Reshaping an antibody interface with a putative polyhydroxyalkanoic acid system protein

The starting design is an antibody Fv that sits, mainly through its heavy chain, against a putative polyhydroxyalkanoic acid system protein from Gammaproteobacteria.

Target: MSHIVVERQHSLERDVVRSLAEDLAESLSRQYDIRYRWHDDVIVFKRVGAHGRVIVDEQRVRVELDLGFLLMAFERTIQDEIENTLDEKLNA

Starting design: VH: QVQLKQSGAELVRPGASVKLSCKASGYTFNDLVLNWLKKRPGQGLEWIARIILFLDFTYYNENFKDKATLTAEKSSSNVYMQLSSLTSEDSAVYFCARIFVSEDDPDHYALDVWGTGTTVTVSS VL: DIVMTQSQKFMSTSGGDRVSITCKTSQNVRNFVAWFQQKPGQSPKLLIYSASNRYTGVSDRFTGSGSGTEFIFTISYAQSEDLADYFCHQGLNLPPTFGAGTKLELK

Numbering runs sequentially along each chain rather than by an antibody scheme, and binder residues are marked heavy or light. All structures are computed, and each swap's effect is inferred from how a model rates the predicted interface, not from measurement.

The Fv gathers around a hydrophobic stretch of the target, F69 to F74, where a loop enters a helix. Heavy V33, I52 and F54 surround target L70, while heavy I99, V101 and Y109 meet target F69. Heavy L55, F57 and Y59 and light L94 cover the rest. Each new design is compared with the best so far, the incumbent.

The first design is heavy I52W/D107T. The isoleucine touches target L70, and the aspartate touches target M1 and hydrogen-bonds to H51. The modelled interaction is essentially unchanged, so the incumbent stays. In a shifted pose, the tryptophan bonds to the target L70 backbone, but heavy Y59 loses its own bond there and threonine makes none to target H51. Gains and losses may cancel.

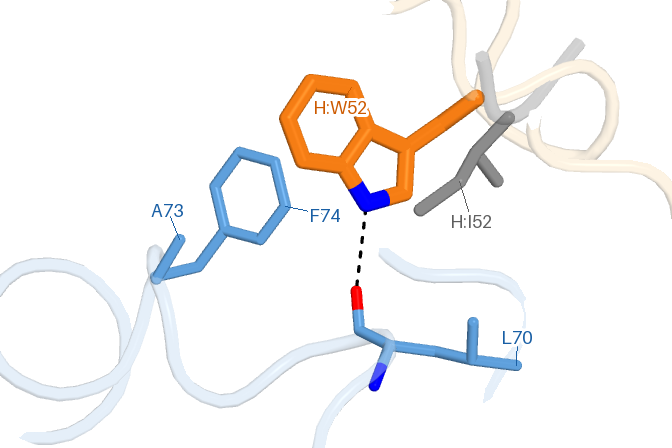
Heavy I52W beside target L70, A73 and F74, with the old side chain gray, the new one orange and target residues blue. Throughout, dashed lines are the polar contacts of just the one model drawn; the discussion ignores those that don't recur across predictions.

Next comes heavy P106I/D107Y, replacing the same aspartate and a proline whose backbone bonds to target G49. The pair is predicted to improve binding and is carried forward. Isoleucine lies across target V48 to H51 and G68 and forms a backbone bond with F69, while tyrosine touches only target M1. The isoleucine's broader packing is a plausible cause, though neither swap is tested alone.

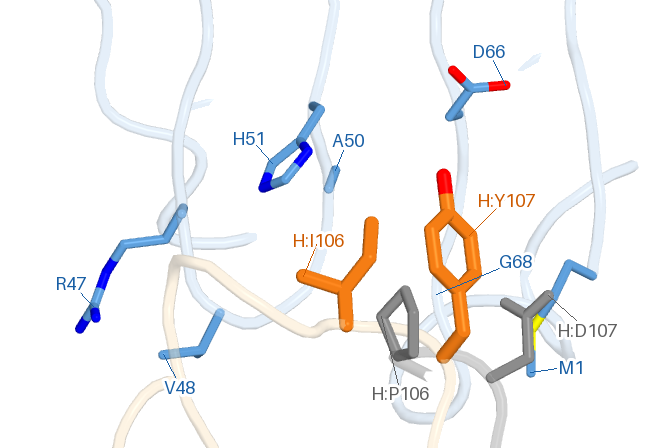
Heavy P106I/D107Y near target M1, V48, H51 and G68, with the old binder laid onto the new pose.

Heavy F54W/Y107D is then combined with light G91D. The phenylalanine contacts target D33, V48 and L70, the tyrosine meets M1, and the glycine grazes F69. This design scores above the incumbent and replaces it. As the pose shifts, tryptophan rests against target Y32 and R47 and bonds to the V48 backbone. The restored heavy D107 bonds to the backbones of target M1 and F69, while light D91 makes no lasting contact. The new hydrogen bonds may help, but the credit cannot be divided.

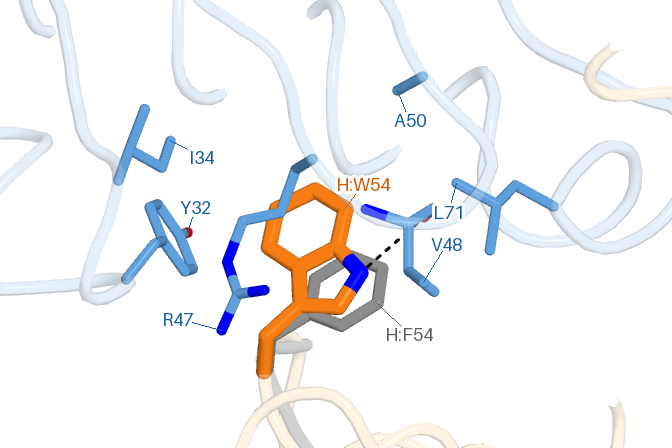
Heavy F54W near target Y32, R47 and V48, with the old binder laid onto the new pose.

Heavy Y109I with light R30W changes a tyrosine resting on target L70 and an arginine skimming F69. The modelled interaction gets weaker. Isoleucine still reaches target L70, the new tryptophan finds no steady partner, and heavy W54 loses its backbone bond. Small disturbances across the site may be responsible.

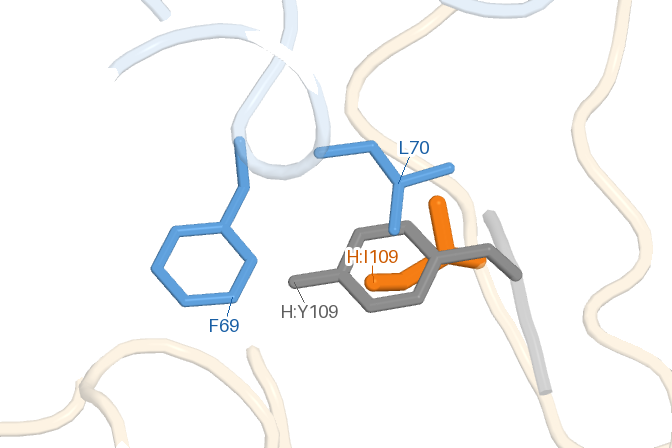
Heavy Y109I beside target F69 and L70.

Heavy W54F/F57H replaces the tryptophan at target Y32, R47 and V48 and the phenylalanine on target F74. By the model, this design is far less likely to bind. Both new rings touch the target, but the bond to its V48 disappears, as does heavy Y59's bond to target L70. Histidine may be too polar for this patch, although either swap could be responsible.

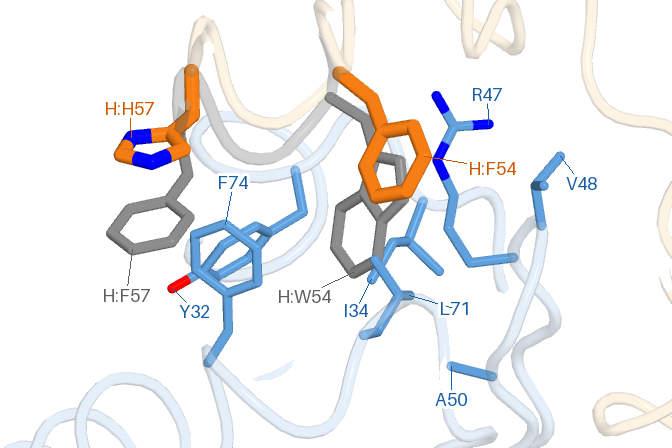
Heavy W54F/F57H among target Y32, R47, V48, L71 and F74.

The next design pairs heavy L55I with light R30Y. The leucine nestles among target Y32, L71 and F74, and the arginine lies at the edge of F69. The result scores below the incumbent. Isoleucine keeps the same neighbors and tyrosine gains no steady ones, so the contacts do not explain the drop.

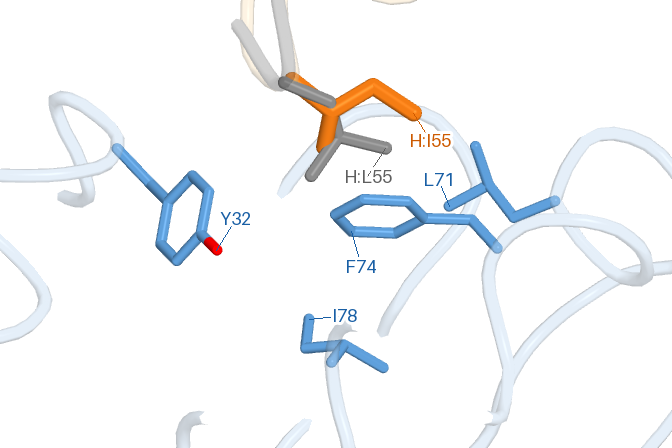
Heavy L55I among target Y32, L71, F74 and I78.

Heavy D31K/L55F alters that leucine again, along with an aspartate salt-bridged to target R47. The swaps are predicted to impair binding severely. The bridge vanishes, heavy N30 loses its bond to the same arginine, and phenylalanine misses target Y32. Placing a positive charge near arginine is probably unfavorable, and the ring may also fit poorly.

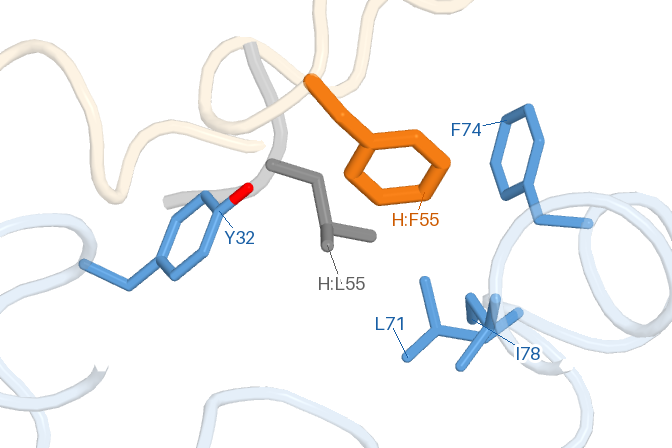
Heavy L55F among target Y32, L71, F74 and I78.

Heavy W54D/Y59V exchanges the tryptophan beside target R47 and a tyrosine that touches target A73 and bonds to the L70 backbone. A weaker modelled interaction follows. The new aspartate forms a salt bridge with target R47, but heavy N30 and D31 let go of it, so one bridge seems merely to replace another. Valine reaches target F74 but has no hydroxyl for the backbone bond.

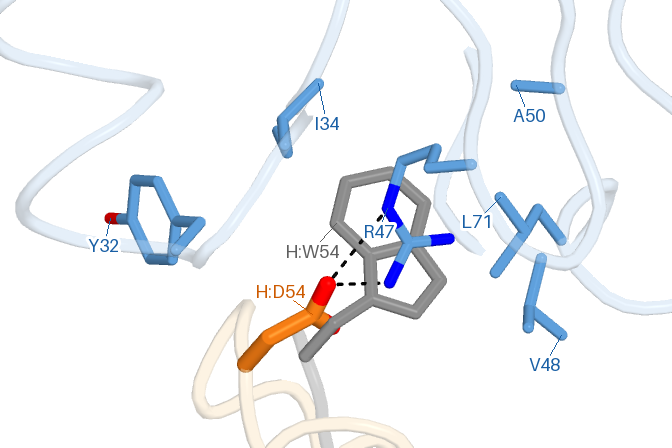
Heavy W54D near target Y32, R47 and V48.

Heavy L53T changes a single residue with no regular target contact. It scores above the incumbent and is kept. Threonine makes no steady contact either, but heavy F57 gains target A73, while heavy W54 gives up target Y32 and its bond to V48. The benefit may come indirectly from how the loop settles, and that tryptophan bond appears dispensable.

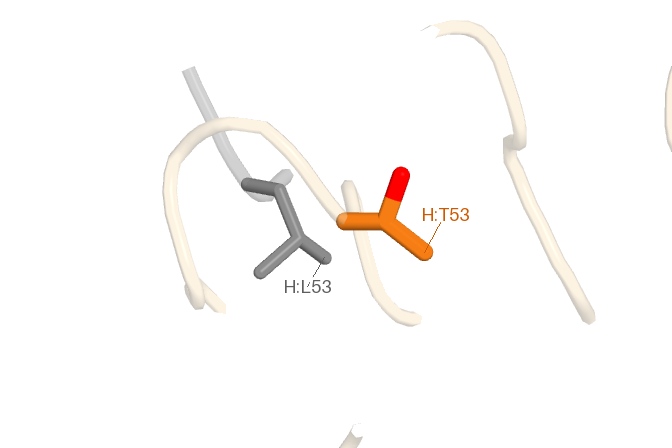
Heavy L53T, with no target residue close enough to be drawn.

In heavy D105Q/Y109T, the outgoing aspartate brushes target M1, and the tyrosine now covers target F69 and L70. The modelled interaction gets much weaker. Glutamine has no stable contact, and threonine retains only target L70. Losing aromatic packing against target F69 is a likely contributor.

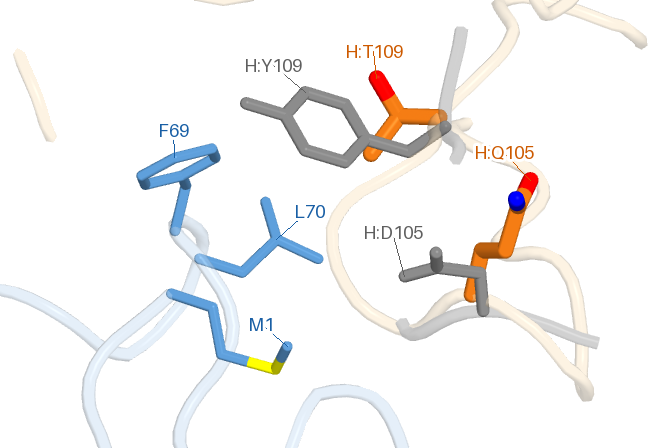
Heavy D105Q/Y109T with target M1, F69 and L70.

Heavy R50K with light R30K replaces arginines that only graze target L70 and F69, respectively. The design scores far below the incumbent. Heavy K50 remains marginal, light K30 has no steady contact, and heavy D107 loses its bond to target M1. Since charge is preserved, arginine's shape or hydrogen bonding may support the loops, but direct contacts explain little.

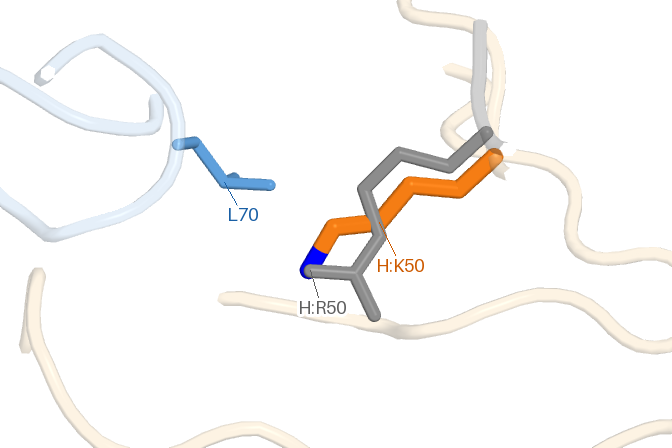
Heavy R50K beside target L70.

Heavy F57V/I106K changes the ring on target A73 and F74 and the isoleucine lodged among target M1, G49, H51 and D66 to G68. Binding becomes far less likely, by the model. The Fv cannot be placed reliably, so there are no new contacts to read. Shrinking the ring or burying a charge could each be costly.

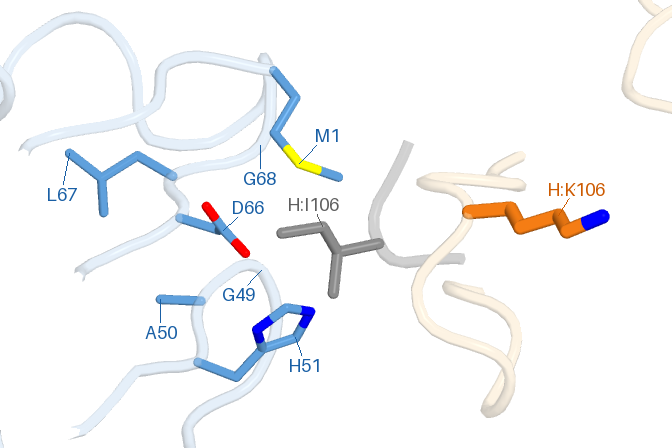
Heavy I106K laid onto the earlier design's pose, near target M1, G49, H51 and D66 to G68.

Heavy I52L swaps a residue touching target L71 for its isomer. Predicted binding stays about level, and the incumbent remains. Leucine only skims target L70, L71 and F74. Together with the earlier tryptophan, this suggests a position tolerant of different hydrophobic shapes.

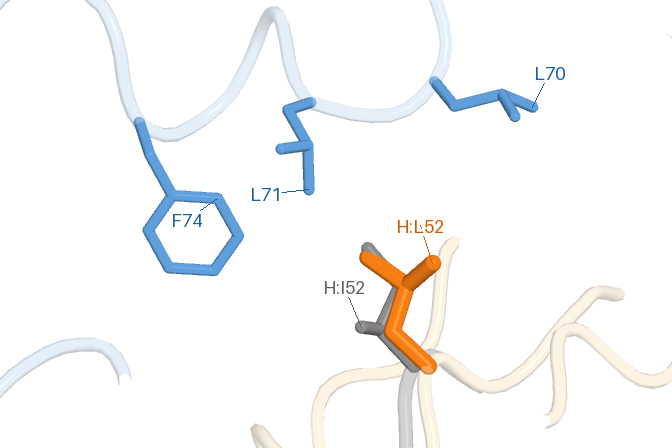
Heavy I52L beside target L70, L71 and F74.

Heavy F57I, on its own, replaces the ring against target A73 and F74. It is predicted to impair binding greatly. Isoleucine holds target F74 but loses A73. Hydrophobicity alone seems insufficient: a broad, nonpolar ring appears to matter, consistent with the histidine and valine designs.

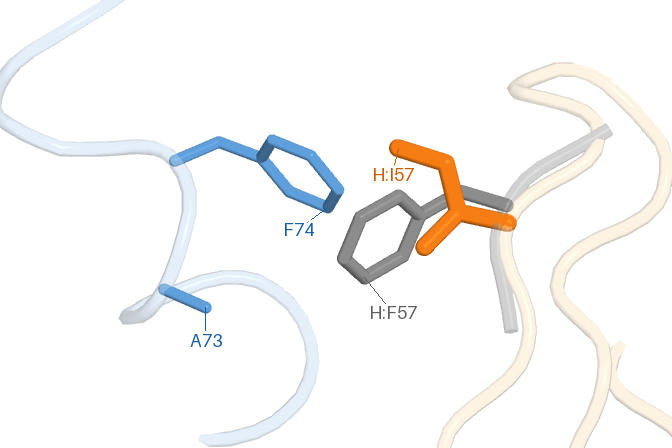
Heavy F57I beside target A73 and F74.

Heavy Y59G removes a side chain that lies against target A73 and bonds to the L70 and A73 backbones. The modelled interaction weakens sharply. Glycine keeps none of these contacts. Both ring and hydroxyl probably contribute, and glycine may also loosen the local backbone.

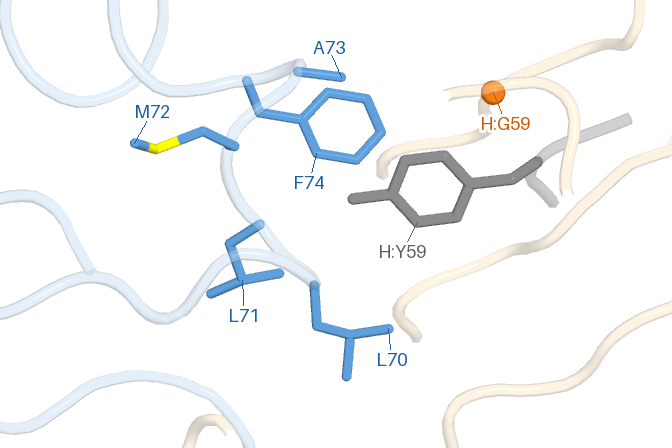
Heavy Y59G alongside target L70 to F74.

The best design overall carries heavy L53T/F54W/P106I and light G91D, with heavy D107 back as it began. It scores far above the start, and its predicted interface is moderately confident.

Final design: VH: QVQLKQSGAELVRPGASVKLSCKASGYTFNDLVLNWLKKRPGQGLEWIARIITWLDFTYYNENFKDKATLTAEKSSSNVYMQLSSLTSEDSAVYFCARIFVSEDDIDHYALDVWGTGTTVTVSS VL: DIVMTQSQKFMSTSGGDRVSITCKTSQNVRNFVAWFQQKPGQSPKLLIYSASNRYTGVSDRFTGSGSGTEFIFTISYAQSEDLADYFCHQDLNLPPTFGAGTKLELK

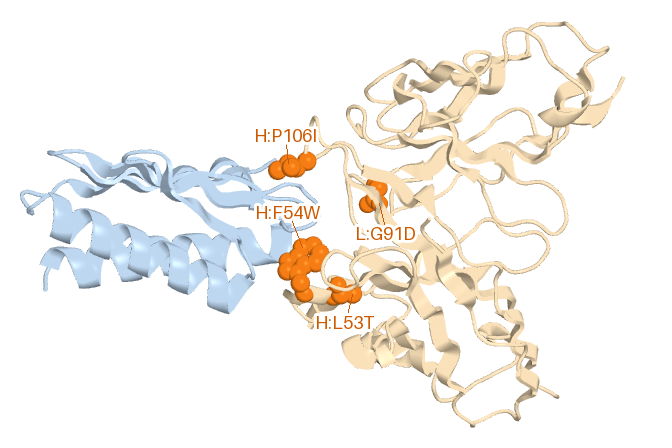
The final complex, with the target pale blue, the binder pale orange and side chains that differ from the start as orange spheres.

The predictions favor a binder that covers the target's hydrophobic stretch with aromatic rings and hydrogen-bonds to its exposed backbone. Single swaps make the clearest case for phenylalanine at heavy 57 and tyrosine at heavy 59, and for threonine over leucine at heavy 53. Combined swaps suggest keeping heavy Y109 on target F69 and L70, heavy L55 between target Y32 and F74, and nonpolar heavy I106 by target G49 and H51, with heavy D107 bonding to the backbone nearby. Target R47 appears best met by acidic heavy D31 and the large ring of heavy W54.

Heavy 52 allows some freedom. The predictions argue against stripping away the aromatic rings and, less directly, against positive charge at heavy 31 or 106 and against replacing heavy R50 or light R30 merely because their contacts look slight.